User: The target is a DUF4176 domain-containing protein from Enterobacterales: MQHVMLFGEGRKGEVYEIEDGRREIRYIPDETFPLGEISFTVNQYISDNGEMYLIGYHGKEPLVQDVEGAIQRFKPIPI

The starting antibody Fv, numbered sequentially along each chain: VH: EVQLQQSGAELVKAGASVKLSCPASGLTFTEYAMHWVKQRPEQGLEWIGRINPSKGTTKFDPKFQGKATITADTSSNTAYLQLSSLTSEDTAVYYCARAEDNEEIYWGQGTTLTVSS VL: DIQMTQSSSSFSVSLGDRVTITCKATEDIDDILAWYQQKPGSAPRLLISGASNLQTGVPSRFSGSGSGKDYTLSITSLQTEDVATYYCQQYDEPPHTFGGGTKLEIK

This is the structural model for those sequences.
């Protein structure tokens, strides 16, 4: 299991656990309004300190400052 | 093609009840919730509530508790909105709406309800 | 319950204008906000989800921004087909409340 910081649809870098090697996270919200199935794209992120993390995002890719802030706030385990 | 083909316009007396229908096609009816939305002239859109068709469970805006009942018939792929004790405030267009896998939301064409005194 | 307020009920606009429509929530909704366009006689059309995610087939002159309680829909270079009523909606928690709508009218 790997840590991934999720962004979009109300998420601002909260840590989620995924199976190793996943490139996408899909889920169906409880209310399905206005959206049905939602997909997060999983990418690698290299931090300013050289550590590598996983990020997942729906919609636009998060800004570097938002990812760095999430690392400090949620302290995900690097890969 | 996804279609929500709502029932036709209704003219109903104050104090009565009405049941509006939303037959759905081109989809897997039980996969996603069906929502109902009210629109009054000059008042905008109000979310009434929804049904999970697979479980039959509902959720409502508290303002519609006791006014609205939402049901679904999985054999006919149809959702229903029943409104009771009708008043002039219930005169509106009523939409059914539901999301699908493609991040799109589909709306019926709307049913106009007119409540007469 | 979270209430949504659109401060202007209507704007008089000219073709080519940049138009900004605002929406305010009574509670932080964490960007869980949609924008809809509605033309007379038609159902609403979803334009934007997640405060800023443009839906497929929506022209790039539409954009959404904001955070917390305060959100905006922007239309650059207004076209005739953009004359409509615009609604915001929070979907953070039920009831999924809408703003009162903002109607664009040609001067």
């Amino acid at each position: 299991m790997q840590h991934v910081m999720l962004f979009g649809e109300g998420r601002k870098g909260e840590v989620y656990e995924i199976e190793d090697g996943r490139r996408e996270i899909r889920y169906i919200p409880d209310e399905t309004f206005p959206l049905g199935e939602i997909s997060f794209t999983v990418n690698q992120y290299i931090s300013d300190n050289g550590e590598m993390y996983l990020i997942g995002y729906h919609g636009k890719e998060p800004l570097v400052q938002d990812v760095e802030g999430a690392i400090q706030r949620f302290k995900p385990i690097p890969i | 093609e996804v279609q929500l083909q709502q029932s036709g316009a209704e003219l109903v007396k104050a104090g009565a009840s009405v049941k509006l229908s939303c037959p759905a096609s081109g989809l897997t009816f039980t996969e996603y919730a069906m929502h109902w939305v009210k629109q009054r002239p000059e008042q905008g859109l109000e979310w009434i509530g929804r049904i999970n068709p697979s479980k039959g469970t509902t959720k409502f805006d508290p303002k519609f508790q006791g006014k609205a009942t939402i049901t679904a018939d999985t054999s006919s792929n149809t959702a229903y909105l029943q409104l009771s004790s009708l008043t002039s405030e219930d005169t509106a267009v009523y939409y059914c709406a539901r999301a699908e896998d493609n991040e799109e939301i589909y709306w019926g064409q709307g049913t106009t309800l007119t409540v007469s005194s | 319950d979270i209430q949504m307020t659109q401060s202007s009920s209507s704007f008089s606009v000219s073709l080519g204008d940049r138009v900004t429509i605002t929406c305010k929530a009574t509670e932080d909704i964490d960007d869980i906000l949609a924008w809809y366009q509605q033309k007379p006689g038609s159902a609403p059309r979803l334009l934007i989800s997640g405060a800023s995610n443009l839906q497929t087939g929506v022209p790039s002159r539409f954009s959404g921004s904001g955070s917390g309680k305060d959100y905006t829909l922007s239309i650059t270079s207004l076209q005739t087909e953009d004359v409509a009523t615009y609604y915001c909606q929070q979907y953070d928690e039920p009831p999924h409340t809408f703003g009162g709508g903002t109607k664009l009218e040609i001067k």

Every structure and binding outcome here is a prediction, and nothing has been measured.

What happens with heavy-chain R50N and A99M?

Reply: Predicted affinity falls sharply. In the starting design, R50 in CDR-H2 forms a salt bridge with target E31, and A99 in CDR-H3 rests against target L35. Asparagine lacks the charge for that bridge, and methionine may crowd L35. The variant has no reliable pose, so both explanations are inferences.

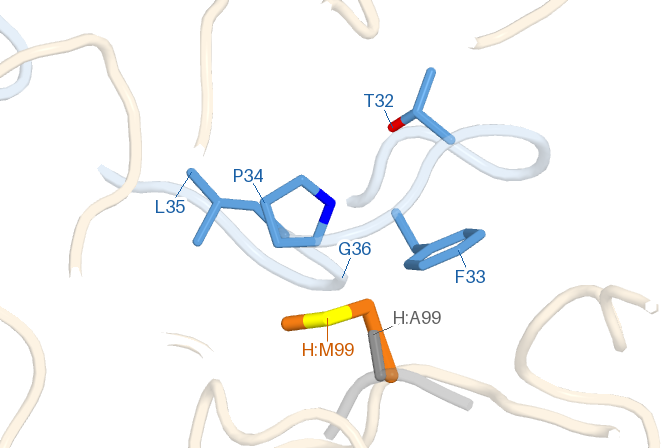
Heavy-chain A99M near target T32 through G36, with the old side chain gray, the new one orange and target residues blue. The close-ups each come from a single predicted structure, whose polar contacts are dashed; the description keeps to bonds found in a majority of the models.

User: What about heavy-chain H35Y and A99P with light-chain S52H?

Reply: The predicted effect is strongly negative, with no dependable placement on the target. Heavy-chain H35 normally hydrogen-bonds to the backbone of target E31 and lies against target F33, where tyrosine may be too large. Proline could distort CDR-H3, while light-chain S52 only grazes target K60.

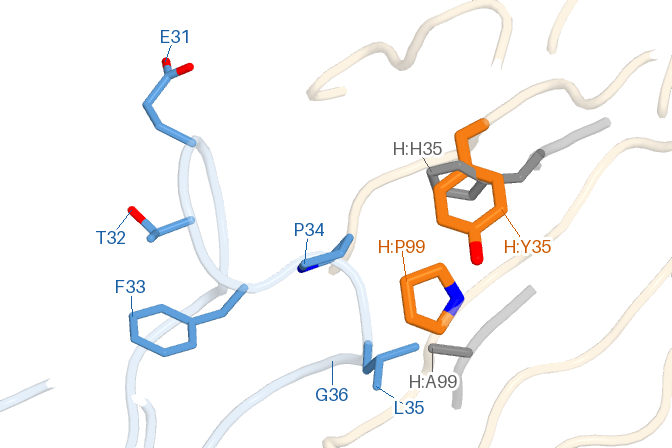
Heavy-chain H35Y and A99P beside target E31 through G36.

User: And heavy-chain E103D and I105K with light-chain Q89E?

Reply: These are predicted to diminish binding greatly, leaving the pose uncertain. Heavy-chain E103 hydrogen-bonds to target H58, which the shorter aspartate may not reach. Heavy-chain I105 and light-chain Q89 both contact target F33, so their replacements would put charges beside a hydrophobic ring.

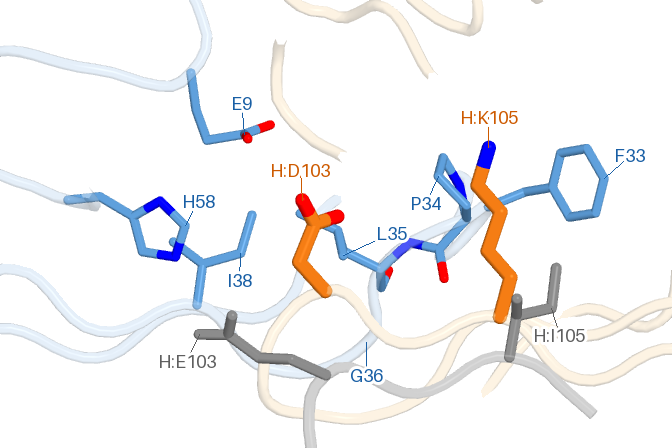
Heavy-chain E103D and I105K overlaid on the starting pose, near target F33, P34 and H58.

User: How do heavy-chain D101R and I105F with light-chain H96R fare?

Reply: Predicted affinity rises, and this variant becomes the current lead. Heavy-chain F105 keeps isoleucine's contacts with target F33 and P34, now using an aromatic ring. Light-chain R96, in CDR-L3, still lies against target E31 and F33 and adds a hydrogen bond to the F33 backbone. Heavy-chain position 101 goes from brushing target E37 to having no consistent contact.

Nearby, heavy-chain H35 shifts its hydrogen bond to the target T32 backbone, Y32 gains one to the target E37 backbone, and V37 meets target F33. Heavy-chain A33 loses its bond to target T32, and A99 leaves target L35. A snugger fit around target F33 is plausible, but no single mutation can take the credit.

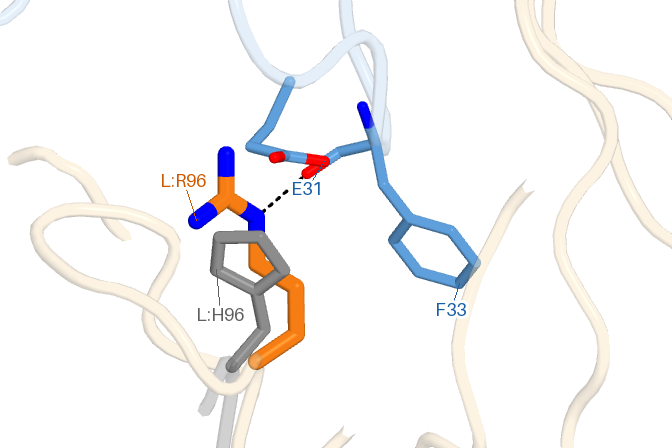
Light-chain H96R with target E31 and F33.

User: What do heavy-chain H35M and F105L do to that lead?

Reply: Predicted affinity drops steeply, and no convincing pose emerges. Both positions border target F33. Methionine cannot reproduce histidine's hydrogen bond to target T32, and leucine may fill the space beside target F33 and P34 less well.

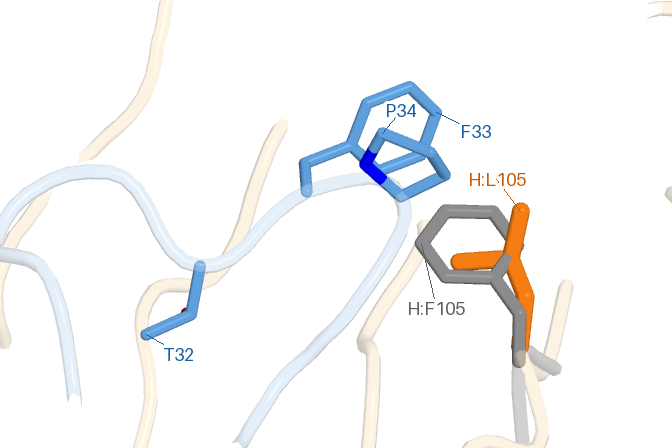
Heavy-chain F105L beside target T32, F33 and P34.

User: Suppose heavy-chain F105L is paired with light-chain I32S instead?

Reply: The predicted effect is again strongly negative, without a trustworthy pose. Light-chain I32 in CDR-L1 covers target E9 and G10, and small, polar serine would offer less surface there. F105L recurs, but its own share remains unresolved.

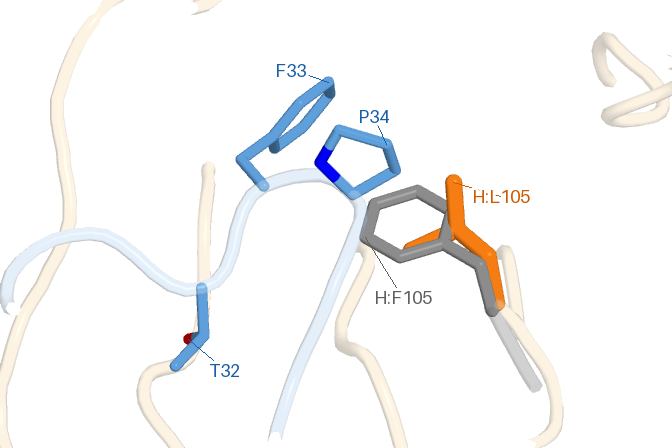
Heavy-chain F105L overlaid on the lead's pose, with target T32, F33 and P34.

User: What about light-chain D30P and I32V?

Reply: The pair is predicted to boost binding and joins the earlier three mutations in the current lead. Light-chain D30 only skims target G10 and K12, whereas P30 settles against G10 and forms a backbone-to-backbone hydrogen bond with it. Proline may hold CDR-L1 in a suitable shape, and it removes a negative charge near target E9. Light-chain V32 keeps contact with E9 but gives up G10.

Elsewhere, light-chain Q89 gains a hydrogen bond to the target F33 backbone, heavy-chain K59 packs against target E31, and light-chain Y91 loses touch with target L35.

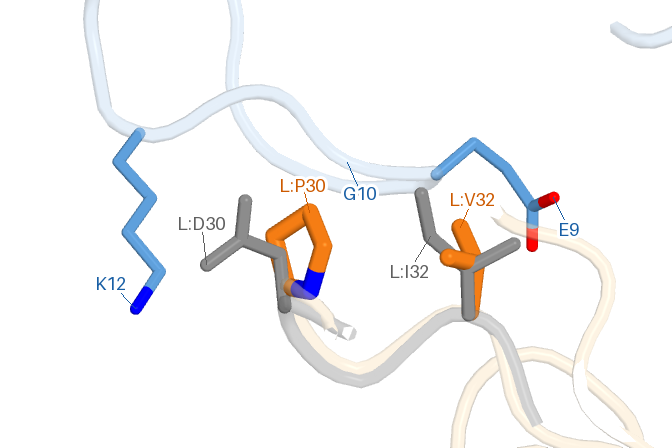
Light-chain D30P and I32V with target E9, G10 and K12.

User: And heavy-chain E103K and F105L with light-chain P30D?

Reply: Predicted affinity falls far below the current lead's, and the pose is unresolved. Heavy-chain E103 contacts target L35 and hydrogen-bonds to target H58, and lysine reverses its charge. F105L removes the ring beside target F33, while P30D undoes the proline at target G10. Any of these could contribute.

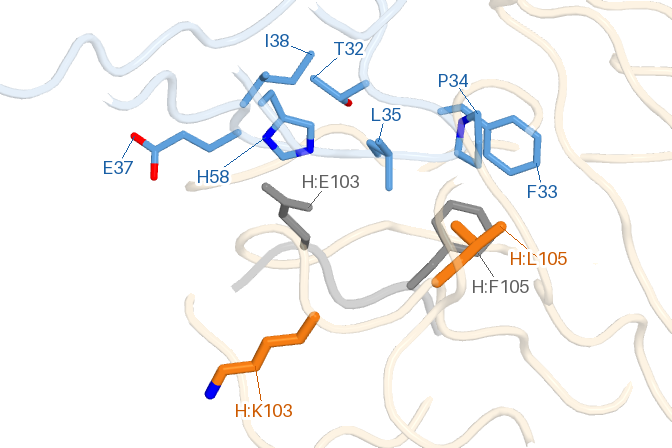
Heavy-chain E103K and F105L near target F33, P34, L35 and H58.

User: How about heavy-chain Y32F and A97L with light-chain S52D?

Reply: A large loss of binding is predicted, with no reliable pose. Heavy-chain Y32 in CDR-H1 lies against target T32 and G36 and hydrogen-bonds to the target E37 backbone. Phenylalanine keeps the ring but lacks the hydroxyl that probably makes this bond. Heavy-chain A97 and light-chain S52 only graze target F33 and K60, respectively, though leucine might crowd F33.

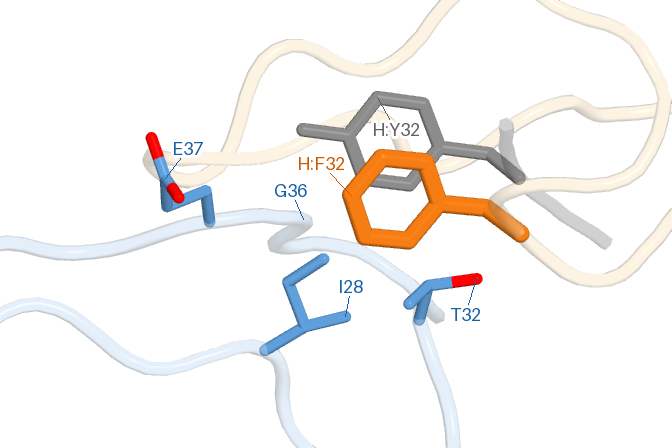
Heavy-chain Y32F overlaid on the lead's pose, with target I28, T32, G36 and E37.

User: What happens with heavy-chain Y32R and light-chain Q89R?

Reply: The predicted effect is strongly negative, and the Fv finds no clear placement. Arginine can donate hydrogen bonds, but it may not reproduce tyrosine's flat fit over target T32 and G36. Light-chain Q89 contacts target F33 and bonds to its backbone, and replacing it could force bulk and charge in beside light-chain R96.

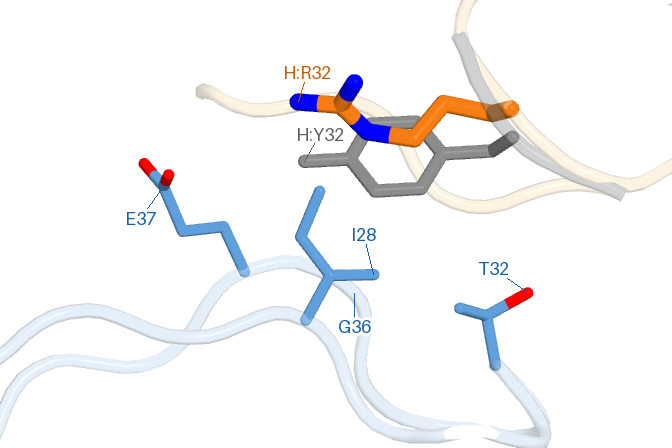
Heavy-chain Y32R superimposed on the lead's pose, near target I28, T32, G36 and E37.

User: And heavy-chain Y32L and A33I with light-chain Y91N?

Reply: These are predicted to diminish binding severely, leaving no credible pose. Light-chain Y91 hydrogen-bonds to target E9 and also contacts target P34, a span asparagine is probably too short to cover. Heavy-chain Y32L gives up both ring and hydroxyl, and A33I adds bulk where alanine just brushes target T32.

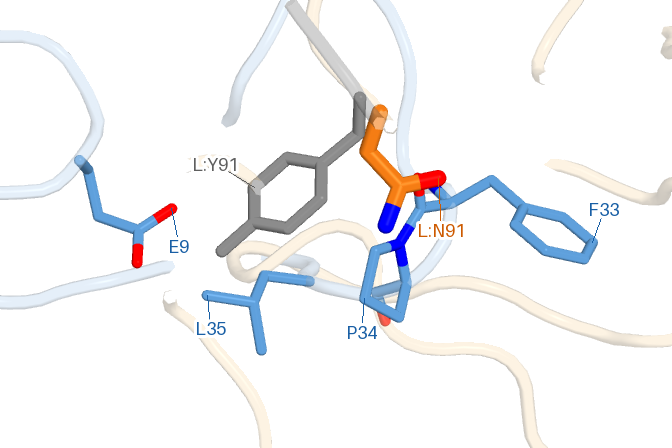
Light-chain Y91N overlaid on the lead's pose, with target E9, F33, P34 and L35.

User: What about heavy-chain A99T with light-chain P94S and R96Y?

Reply: Predicted affinity falls sharply, although a pose persists. Heavy-chain T99 trades alanine's contact with target T32 for target L35 and G36, bonding to the G36 backbone. Light-chain Y96 keeps arginine's hydrogen bond to the target E31 backbone but loses the one to target F33, and S94 loses proline's faint touch on E31.

Heavy-chain R50 and N52 gain polar contacts with target D30, but Y32 and H35 stop packing against target T32, and Y32 loses its bond to target E37. The new contacts apparently fail to make up for the old ones.

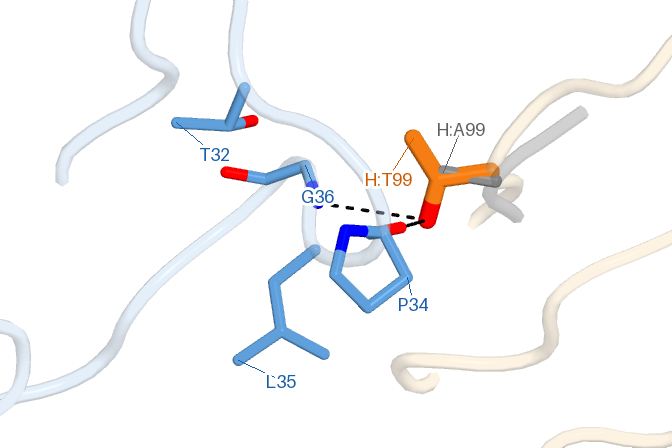
Heavy-chain A99T with target T32, P34, L35 and G36.

User: How does heavy-chain R50N fare with light-chain S49W and P94K?

Reply: The predicted effect is negative, though milder than the previous variant's. Heavy-chain N50 hardly reaches target E31, so arginine's salt bridge is gone, and light-chain K94 lies against E31 without replacing it. In the light-chain framework, W49 extends serine's contact with target L35 to target H58 and G59. Heavy-chain Y32 and H35 suffer the same losses as in the previous variant, which, with the missing bridge, may outweigh the added surface.

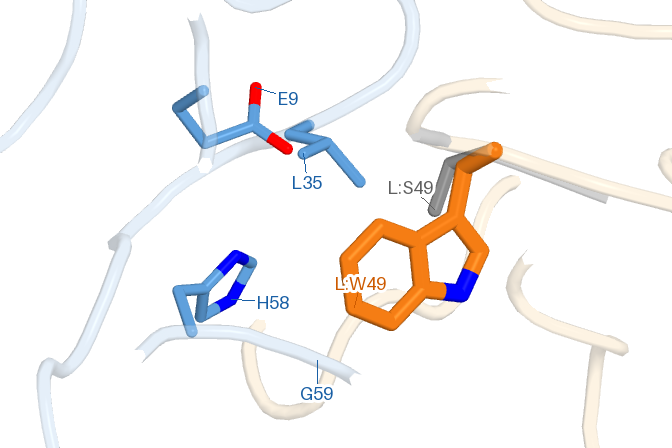
Light-chain S49W with target E9, L35, H58 and G59.

User: And heavy-chain Y32N and F105V?

Reply: Predicted affinity plunges, with no dependable pose. Both mutations shrink an aromatic residue. Asparagine probably cannot both cover target T32 and G36 and reach the target E37 backbone, and valine may leave a gap beside target F33 and P34.

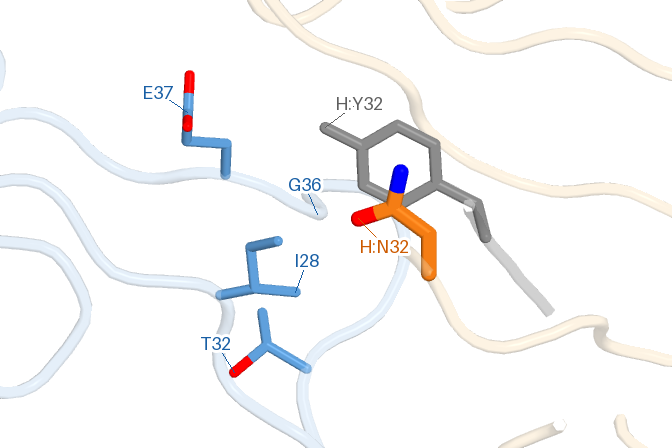
Heavy-chain Y32N near target I28, T32, G36 and E37.

User: What about heavy-chain H35F with light-chain S49L and R96W?

Reply: The combination is predicted to diminish binding greatly, and its pose is uncertain. Phenylalanine cannot make histidine's hydrogen bond to target T32, and rigid tryptophan is unlikely to match arginine's bonds to the target E31 and F33 backbone. Leucine also adds bulk beside target L35. Extra hydrophobic surface may be a poor trade for these polar contacts.

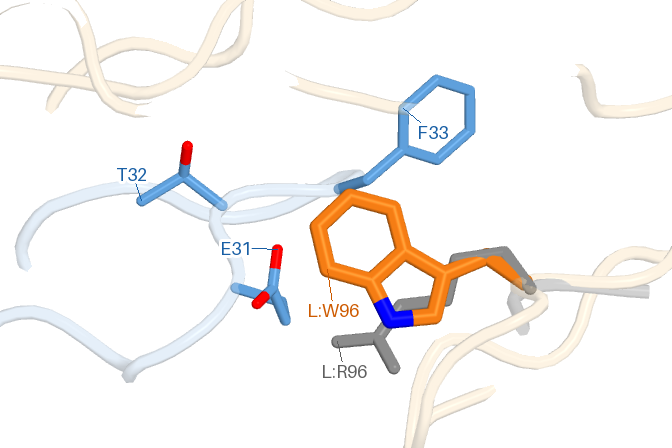
Light-chain R96W overlaid on the lead's pose, with target E31, T32 and F33.

User: Which design comes out best, and what does this target want from a binder?

Reply: The best carries heavy-chain D101R and I105F with light-chain D30P, I32V and H96R. Its predicted affinity exceeds the starting design's, and its modelled interface is moderately confident.

Its sequence is: VH: EVQLQQSGAELVKAGASVKLSCPASGLTFTEYAMHWVKQRPEQGLEWIGRINPSKGTTKFDPKFQGKATITADTSSNTAYLQLSSLTSEDTAVYYCARAERNEEFYWGQGTTLTVSS VL: DIQMTQSSSSFSVSLGDRVTITCKATEDIPDVLAWYQQKPGSAPRLLISGASNLQTGVPSRFSGSGSGKDYTLSITSLQTEDVATYYCQQYDEPPRTFGGGTKLEIK

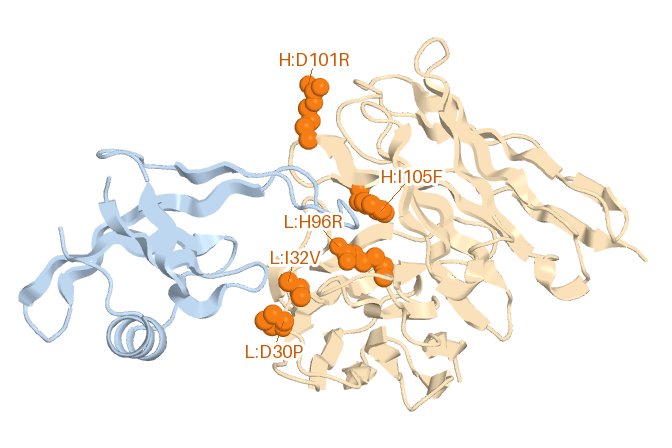
The final complex, with the target pale blue, the binder pale orange and side chains that differ from the start as orange spheres.

The predictions favor enclosing target F33 and P34 between the two chains, using hydrophobic side chains at heavy-chain V37, W47, F105 and W107 and light-chain L46 and F98. They also favor hydrogen-bond donors for that loop's backbone: heavy-chain Y32 and H35, and light-chain Q89 and R96.

Around this core, positive heavy-chain R50 and K59 suit target E31, and acidic heavy-chain E103 suits target H58. Light-chain Y91 bonds to target E9, while compact, nonpolar P30 and V32 fit against target G10 and E9.

The predictions argue against removing those backbone bonds or the salt bridge from heavy-chain R50, shrinking the contacting aromatics, or replacing heavy-chain A99. Because every mutation comes in a combination, these preferences are firmer as a pattern than at any single position.